Side-chain changes in a minibinder directed at a pyridoxamine 5'-phosphate oxidase domain protein

The target was the pyridoxamine 5'-phosphate oxidase putative domain-containing protein from unclassified Oscillospiraceae.

Target sequence, possibly one domain of the protein: MAFSISPEAAQAIRDKESVKIVATIGKEGIPHAAVKDSLKVLDDGTLAFYELLETSQTQKNLVYSIWFNKYVSVTVVTKDGRSYQLKGIPRRAVVAGRRFLKAYEEVQRTLGPDADLSAIWLIRPELEREGTYRVRREEEEALHPYELHVDRIAKEEYR

Starting 72-residue minibinder: MSEEEEKELKYKNFQRLYRQLQEIMEKYYGEPPSEEDIKKFIRLFLDVEDKEEFDELLERLKKQNKEERKKN

This is the structural model for those sequences.
Amino acid sequence: MAFSISPEAAQAIRDKESVKIVATIGKEGIPHAAVKDSLKVLDDGTLAFYELLETSQTQKNLVYSIWFNKYVSVTVVTKDGRSYQLKGIPRRAVVAGRRFLKAYEEVQRTLGPDADLSAIWLIRPELEREGTYRVRREEEEALHPYELHVDRIAKEEYR
Amino acid sequence: MSEEEEKELKYKNFQRLYRQLQEIMEKYYGEPPSEEDIKKFIRLFLDVEDKEEFDELLERLKKQNKEERKKN
Repeated sequence: MAFSISPEAAQAIRDKESVKIVATIGKEGIPHAAVKDSLKVLDDGTLAFYELLETSQTQKNLVYSIWFNKYVSVTVVTKDGRSYQLKGIPRRAVVAGRRFLKAYEEVQRTLGPDADLSAIWLIRPELEREGTYRVRREEEEALHPYELHVDRIAKEEYR
Repeated sequence: MSEEEEKELKYKNFQRLYRQLQEIMEKYYGEPPSEEDIKKFIRLFLDVEDKEEFDELLERLKKQNKEERKKN
């Protein structure tokens, strides 16, 4: 059974004005976050983005992540402030074939004849979390209606 | 692009990506990917169905391991 991202997150990814960030780690545990404007959702729910640089730290970390089954995180923030976090393990890099050549042509068409494509990275999302502050604030308030954190601390002090 | 040119581009792109696995294995374990590691890498990244193409790629990466050893 495959996890499926929400329609809202998928729509956020398809919105050209959204900021789309891929966060990865290597073995040393140093986080790396980079904007990947090409991030898209494929028909089967897989996330894909174009890695243009063969020396990319994102790409080095993704090779590590596939090999050692490490999660990566994708954050999408819309222009109107909604936020979604998606997590999964990268599944493949597409480095040849019809999909690669089509993407290569797209990259050259949009960025010019000197642009290159190193790989199309495929990530299978396994987790999704709502990250929008207002939504998260409302969820937290439902647990502690009309009480701020400092109010709860103050009550304990007066006991 | 001819069929031979497409195949050579595929192998070149694949070998560039494989170099990153070589660097990871050397940095953290002090040794190149094993033959079993190479087979796993091919399956993860290319989905090669043709046994003869798979074997050709395996031999290319084994040779690439030897070439990287010269740096050490």

Every structure and every effect described here was predicted by computer, and nothing was measured in the laboratory.

The first candidate, p.Lys12Arg+p.Asp47Glu+p.Glu49Asp, ranked better than the starting binder and became the running best. On the binder's first helix, Arg12 formed a salt bridge with target Asp116, where lysine had lacked a steady partner. In a binder loop, Asp47 had only grazed target Arg92, whereas the longer glutamate lay against it and paired with its charge. Position 49 made no lasting contact in either form. The new ion pairs plausibly explained the gain, although neither was tested alone.

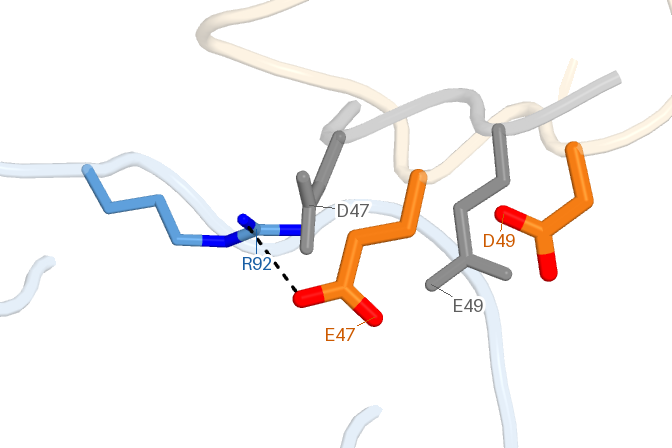
The changes p.Asp47Glu+p.Glu49Asp with target Arg92, showing old side chains in gray, new ones in orange and target residues in blue. Only one of the repeated predictions is pictured each time, with dashes for its possible hydrogen bonds; the description keeps to bonds found in a majority of the models.

The combination p.Glu4Gln+p.Phe45Lys+p.Leu46Phe was predicted to weaken binding greatly and was discarded. On the binder's second helix, Phe45 had rested on target Ile66 and Ala93. Lysine made a backbone hydrogen bond to target Arg92 but brought its positive charge near Arg91, probably a poor exchange for nonpolar packing. Binder Phe46 reached target Ala93, while position 4 stayed out of contact.

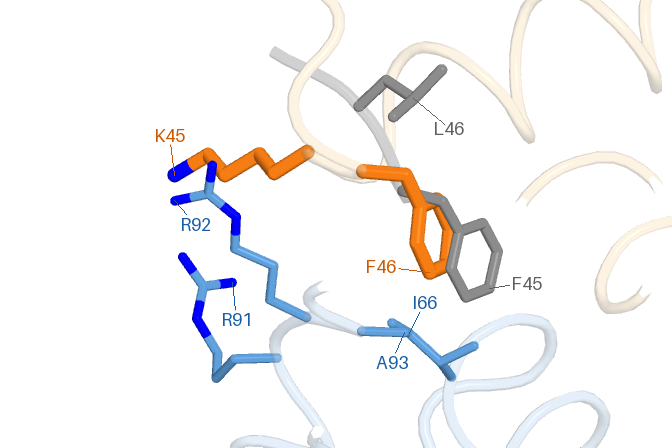
The changes p.Phe45Lys+p.Leu46Phe with target Ile66, Arg91, Arg92 and Ala93, the old binder superimposed on the new pose.

With p.Lys10His alone, predicted affinity was much lower. Lysine on the first helix had touched target Ala96, and histidine kept that contact while adding Phe100 and Leu101. Elsewhere, binder Asn13 left target Ser118, and binder Arg16 lost its salt bridge to target Asp116. The ring may have disturbed the seating of the helix, but the contacts did not clearly explain so large a loss.

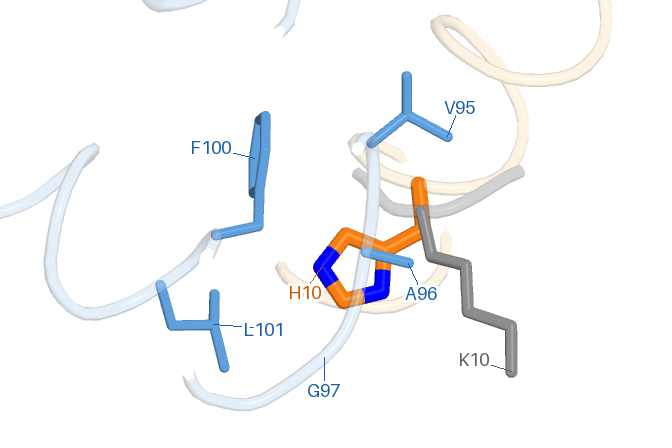
The change p.Lys10His beside target Ala96, Phe100 and Leu101.

The candidate p.Leu17Ile+p.Arg43Tyr+p.Leu44Ser ranked worse than the running best. Binder position 17 kept its contact with target Gln59, and position 43 had no steady partner before or after. The clearest difference lay at second-helix position 44, where leucine had packed against target Trp67 and the small, polar serine merely brushed Arg91 and Arg92. Lost hydrophobic cover of the tryptophan was a likely contributor.

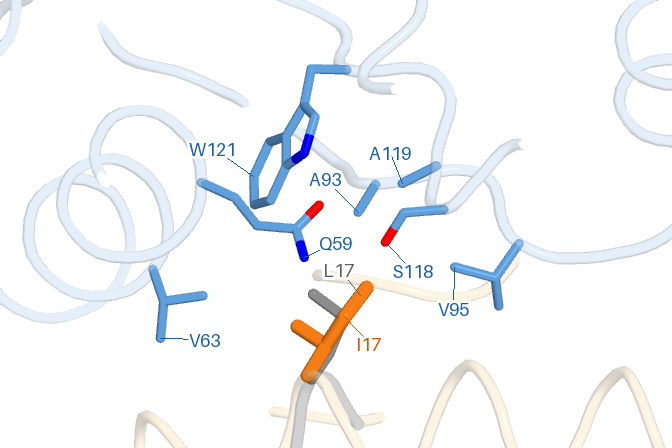
The change p.Leu17Ile among target Gln59, Val63, Val95 and Trp121.

The single change p.Ile24Leu was predicted to be harmful. Isoleucine on the first helix had sat against target Val63 and Tyr64, whereas leucine kept Tyr64 but exchanged Val63 for the target's Lys27. Because the two side chains are equal in size and similarly nonpolar, the result suggested that shape mattered, with branching close to the backbone better suited to this site.

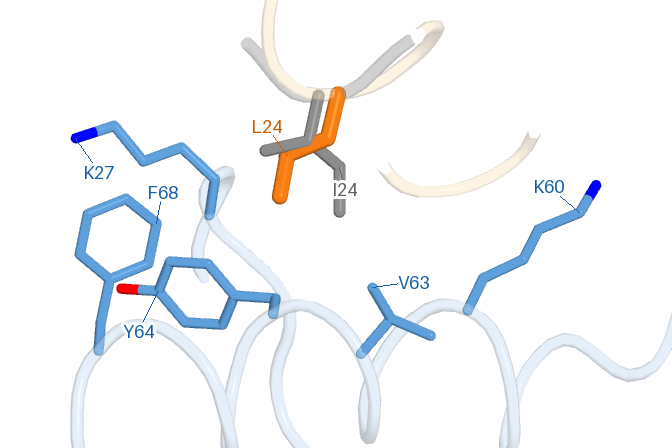
The change p.Ile24Leu with target Lys27, Val63 and Tyr64.

The modelled interaction grew stronger with p.Arg16Ala+p.Leu17Ile+p.Tyr28Gln, and all three first-helix changes were carried forward. Binder Ala16 gave up the arginine's salt bridges to target Glu54 and Asp116 but still touched Glu54. Position 17 shifted from target Gln59 to Trp121, a more natural partner for a hydrocarbon side chain. Binder Gln28 hydrogen-bonded to target Lys27, where tyrosine had bonded to target Glu28. In addition, binder Glu23 paired with target Lys60, and binder Leu44 and Phe45 reached target Ile66 and Val63, respectively. Both helices may have settled more favorably, though no one change could be credited.

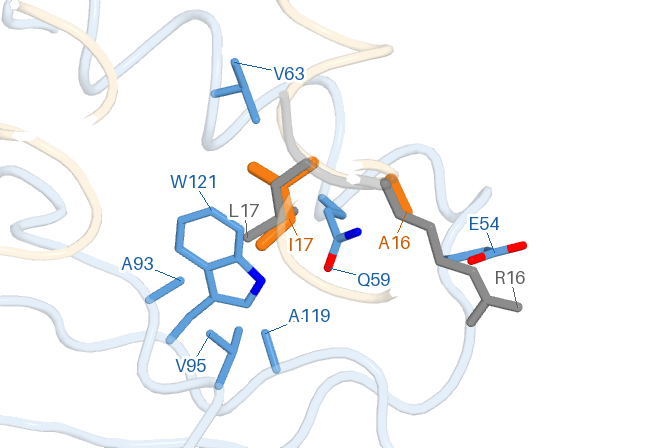
The changes p.Arg16Ala+p.Leu17Ile with target Glu54, Gln59 and Trp121.

On this new running best, p.Ala16Leu was predicted to weaken binding sharply. Leucine touched target Glu54 just as alanine had, but the salt bridge from binder Glu23 to target Lys60 disappeared. A bulky nonpolar group, unable to pair with the acidic side chain beside it, may have displaced the helix, and the packing gained elsewhere did not compensate.

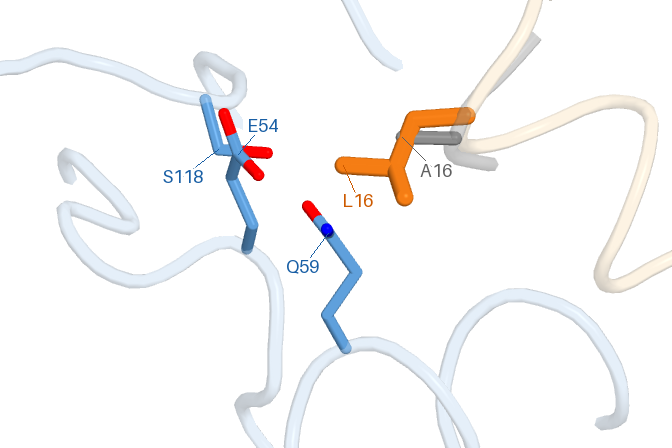
The change p.Ala16Leu near target Glu54, Gln59 and Ser118.

The candidate p.Lys7Phe+p.Gln20Gly+p.Phe45Lys ranked far worse. Binder Lys45 preserved the main-chain hydrogen bond with target Ala93 and the contact with Ile66, but lost the ring's packing against Val63 and Trp121. Glycine at binder position 20 gave up nearly all contact with target Lys60 and Val63, and it also tends to destabilize helices. Either loss could have mattered, while position 7 remained off the interface.

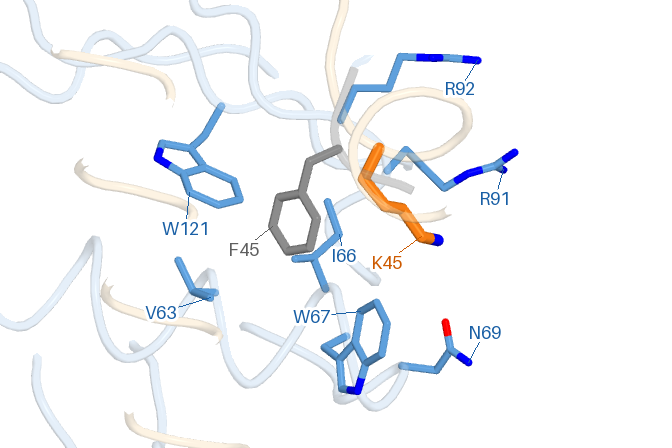
The change p.Phe45Lys among target Val63, Ile66, Trp67 and Trp121.

Predicted affinity was lower with p.Leu46Ala. This second-helix leucine had only skimmed target Ala93 and Val95, and alanine instead made a backbone hydrogen bond to Arg92. On the other helix, binder Asn13 lost its hold on target Leu117 and Ser118, and binder Ile17 left target Trp121. Bulk at position 46 therefore seemed to help position the binder, despite its light direct contact.

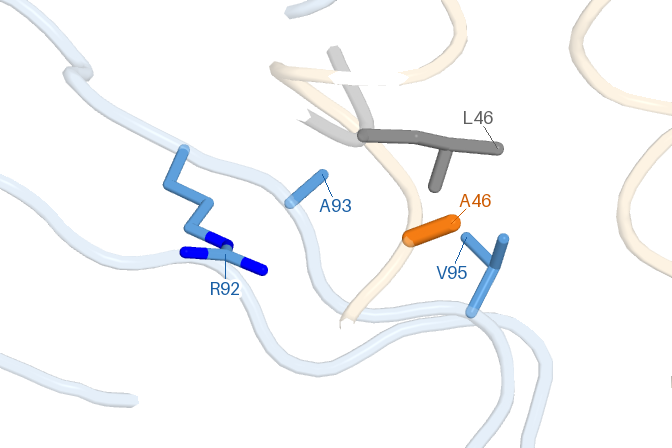
The change p.Leu46Ala beside target Arg92, Ala93 and Val95.

Together, p.Gln20Gly+p.Lys40Glu+p.Phe45His were predicted to be very harmful. Glycine again stripped most of the packing from binder position 20, and Glu40 lost the contact that lysine had made with target Trp67. Binder His45 touched target Ile66 and hydrogen-bonded to the Arg91 backbone, but missed Val63 and Trp121. The smaller, more polar ring appeared a poor substitute for phenylalanine, although its share of the loss was unknown.

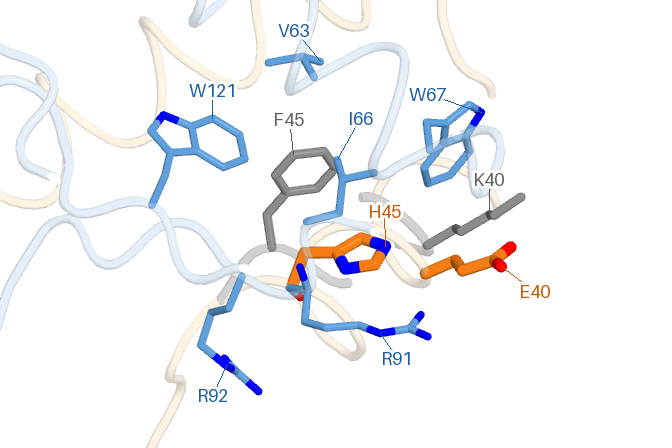
The changes p.Lys40Glu+p.Phe45His with target Ile66, Trp67, Arg91 and Trp121.

With p.Arg12His+p.Ile24Val+p.Glu47Trp, the modelled interaction became much weaker. Binder His12 hydrogen-bonded to target Glu54 in place of the salt bridge to Asp116, and binder Trp47 lay against target Arg91 and Arg92 without offering an opposite charge. The shorter valine at position 24 kept target Tyr64 but no longer reached Val63. Losing these ion pairs and nonpolar packing at once probably accounted for the drop.

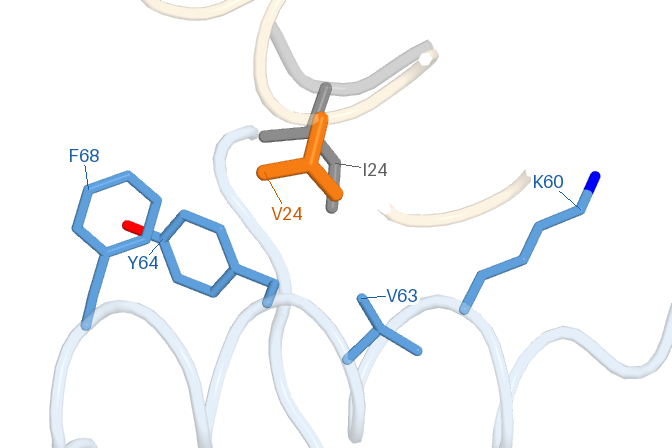
The change p.Ile24Val with target Lys60, Val63, Tyr64 and Phe68.

The set p.Leu9Tyr+p.Phe45Asp+p.Glu47Trp ranked worse. On the first helix, Tyr9 retained target Phe100 but lost Tyr104. Binder Asp45 traded the phenylalanine's hydrophobic contacts for a backbone hydrogen bond to target Arg92, while binder Trp47 moved to target Val95 and gave up the Arg92 salt bridge. Each change removed an existing interaction, so the cost could not be assigned to one of them.

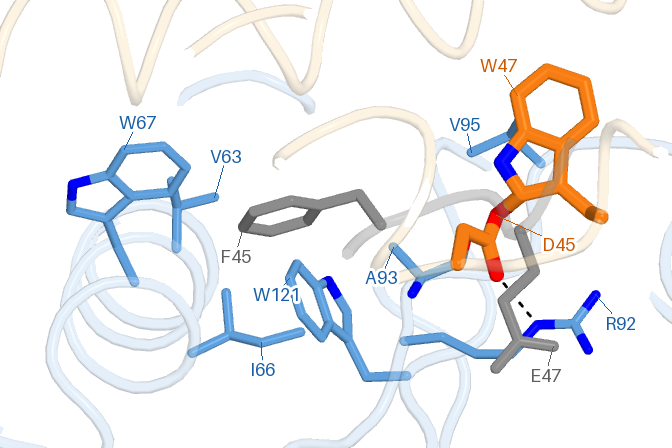
The changes p.Phe45Asp+p.Glu47Trp with target Ile66, Arg92, Val95 and Trp121.

The change p.Leu21Tyr was predicted to be harmless but brought no advantage, so the running best kept leucine. Both side chains reached from the first helix to target Val63 and Trp67, and nearby contacts were gained as well as lost. The site evidently had room for an aromatic ring serving the same nonpolar role.

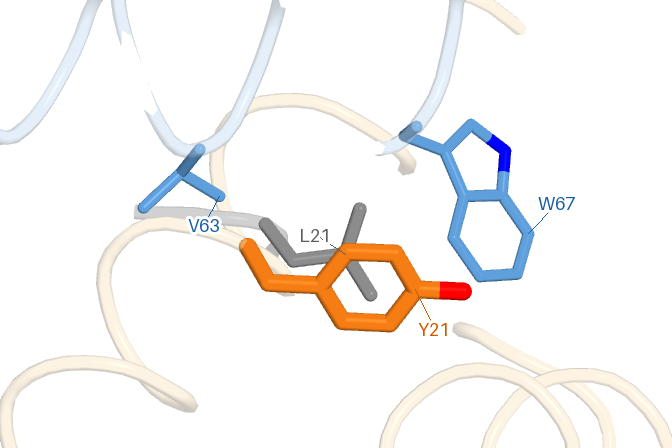
The change p.Leu21Tyr against target Val63 and Trp67.

Predicted affinity was far lower for p.Lys40Gln+p.Phe45Gln+p.Glu47Pro. Binder Gln40 still lay on target Trp67. Binder Gln45, however, turned to target Arg92 and the Ala93 backbone, leaving Val63, Ile66 and Trp121, and proline at position 47 could not maintain the salt bridge to target Arg92. The latter two changes were thus the likelier causes.

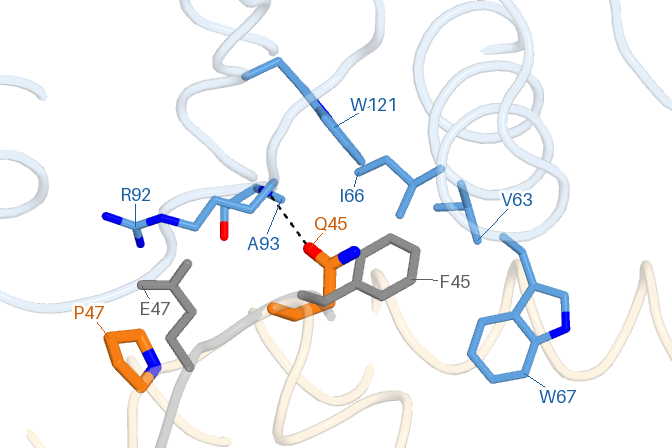
The changes p.Phe45Gln+p.Glu47Pro with target Ile66, Arg92, Ala93 and Trp121.

The candidate p.Ile17Thr+p.Lys27Arg+p.Glu47Lys ranked far worse, and its placement on the target was too uncertain for new contacts to be read. In the running best, binder Ile17 had touched target Trp121, binder Lys27 had paired with target Glu28, and binder Glu47 with target Arg92. A polar group beside the tryptophan and a reversed charge beside the arginine were both plausible liabilities.

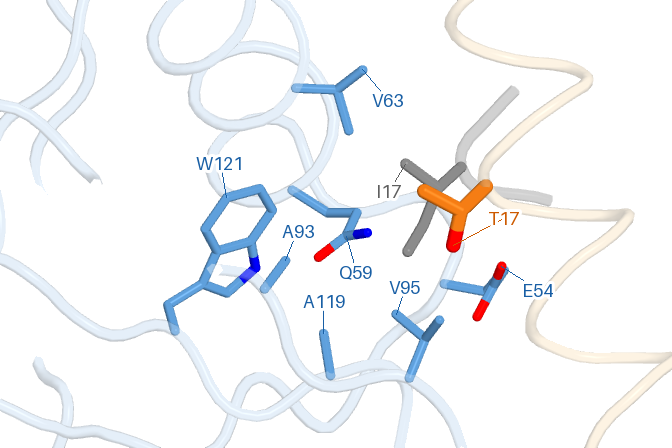
The change p.Ile17Thr with target Gln59, Val63, Val95 and Trp121.

On its own, p.Leu46Phe was predicted to strengthen binding, and it entered the running best. Where leucine had scarcely reached target Ala93 and Val95, the larger ring packed against both, and binder Phe14 also came onto target Val95. Fuller cover of this nonpolar patch was the likely benefit, consistent with the opposite result for alanine. The same change had earlier accompanied p.Glu4Gln+p.Phe45Lys, which may have masked its value.

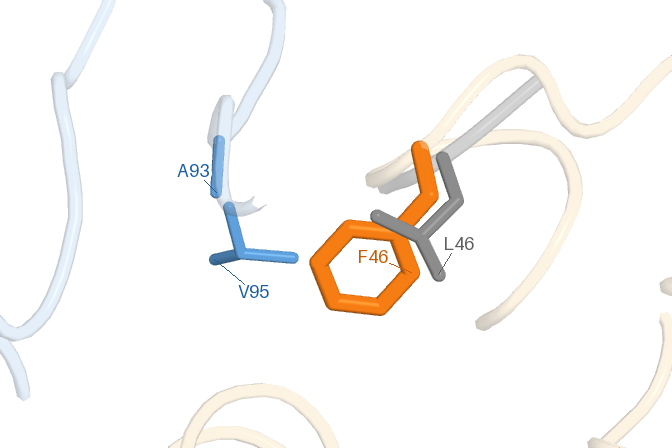
The change p.Leu46Phe beside target Ala93 and Val95.

The modelled interaction was much weaker after p.Ile24Leu+p.Phe45Lys+p.Lys71Arg. Binder Leu24 touched target Lys27, Tyr64 and Phe68 but again lost Val63. Binder Lys45 lay along target Ile66 and Trp67 and hydrogen-bonded to the Ile66 backbone, yet gave up Val63 and Trp121. Loop position 71 had no steady partner either way. The loss of the ring probably added to the penalty already seen for p.Ile24Leu alone.

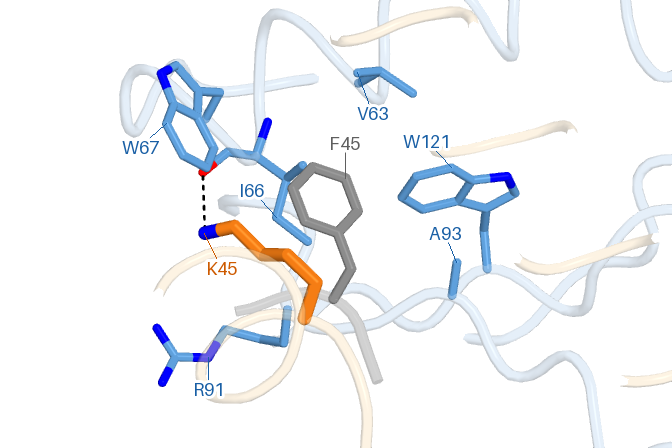
The change p.Phe45Lys with target Val63, Ile66, Trp67, Ala93 and Trp121.

The change p.Leu9Met left predicted affinity essentially unchanged and was not retained. Methionine lay against target Phe100 and Tyr104 as leucine had, and no other contact shifted. These aromatic residues appeared to accept either medium-sized hydrophobic partner.

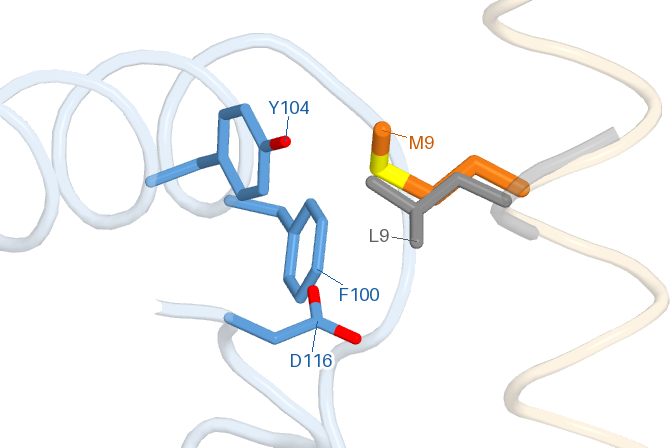
The change p.Leu9Met near target Phe100, Tyr104 and Asp116.

The combination p.Arg19Val+p.Tyr29Arg+p.Phe45Tyr was predicted to weaken binding. Binder positions 19 and 29 lost only glancing contacts with target Glu54 and Phe68, respectively. Binder Tyr45 kept all the phenylalanine's partners, added target Trp67 and hydrogen-bonded to the backbone of Val63 and Trp67, while binder Gln28 lost its hydrogen bond to target Lys27. The contacts gave no clear explanation, although burying a hydroxyl group may have carried a cost.

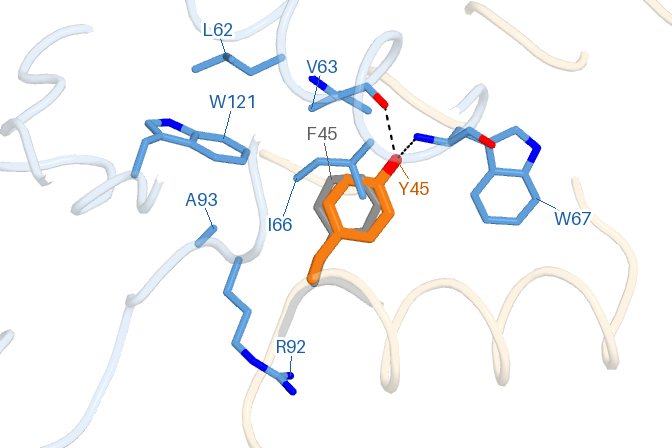
The change p.Phe45Tyr among target Val63, Ile66, Trp67, Ala93 and Trp121.

The best design overall carried p.Lys12Arg+p.Arg16Ala+p.Leu17Ile+p.Tyr28Gln+p.Leu46Phe+p.Asp47Glu+p.Glu49Asp. It ranked far better than the starting binder, and its interface was predicted with confidence.

Final sequence: MSEEEEKELKYRNFQAIYRQLQEIMEKQYGEPPSEEDIKKFIRLFFEVDDKEEFDELLERLKKQNKEERKKN

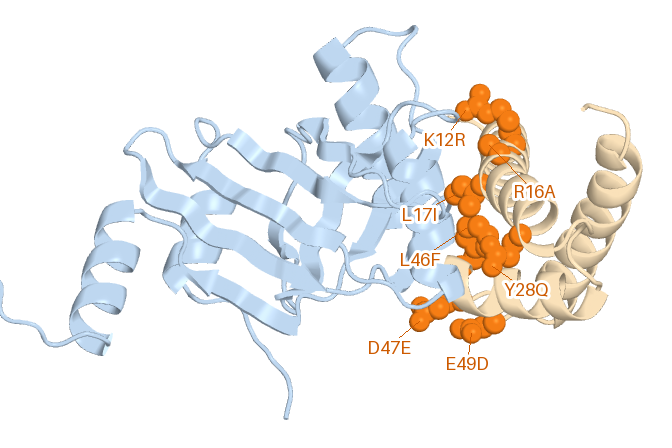
The whole final complex, with the target in pale blue, the binder in pale orange and side chains that differ from the start as orange spheres.

Taken together, the predictions favored a hydrophobic center covering target Val63, Ile66, Trp67, Ala93, Val95 and Trp121, supplied by binder Phe14, Ile17, Leu21, Ile24, Leu44, Phe45 and Phe46. Single changes supported isoleucine over leucine at binder position 24 and phenylalanine over smaller side chains at 46. Every candidate that replaced Phe45 ranked worse, although each carried other changes too. There was more latitude at position 21, which accepted leucine or tyrosine, and at position 9, where leucine or methionine covered target Phe100 and Tyr104.

Around this center, the favored design matched charges: binder Arg12 with target Glu54 and Asp116, binder Glu47 with target Arg92, binder Glu23 with target Lys60, and binder Lys27 with target Glu28. Binder Asn13 and Gln28 added hydrogen bonds, though none of these polar interactions was tested in isolation. The predictions also preferred lysine to histidine at binder position 10 and alanine to leucine at 16. On the weaker evidence of combined changes, they argued against glycine at 20, polar or charged replacements at 17, 44 and 45, and removal of the negative charge at 47.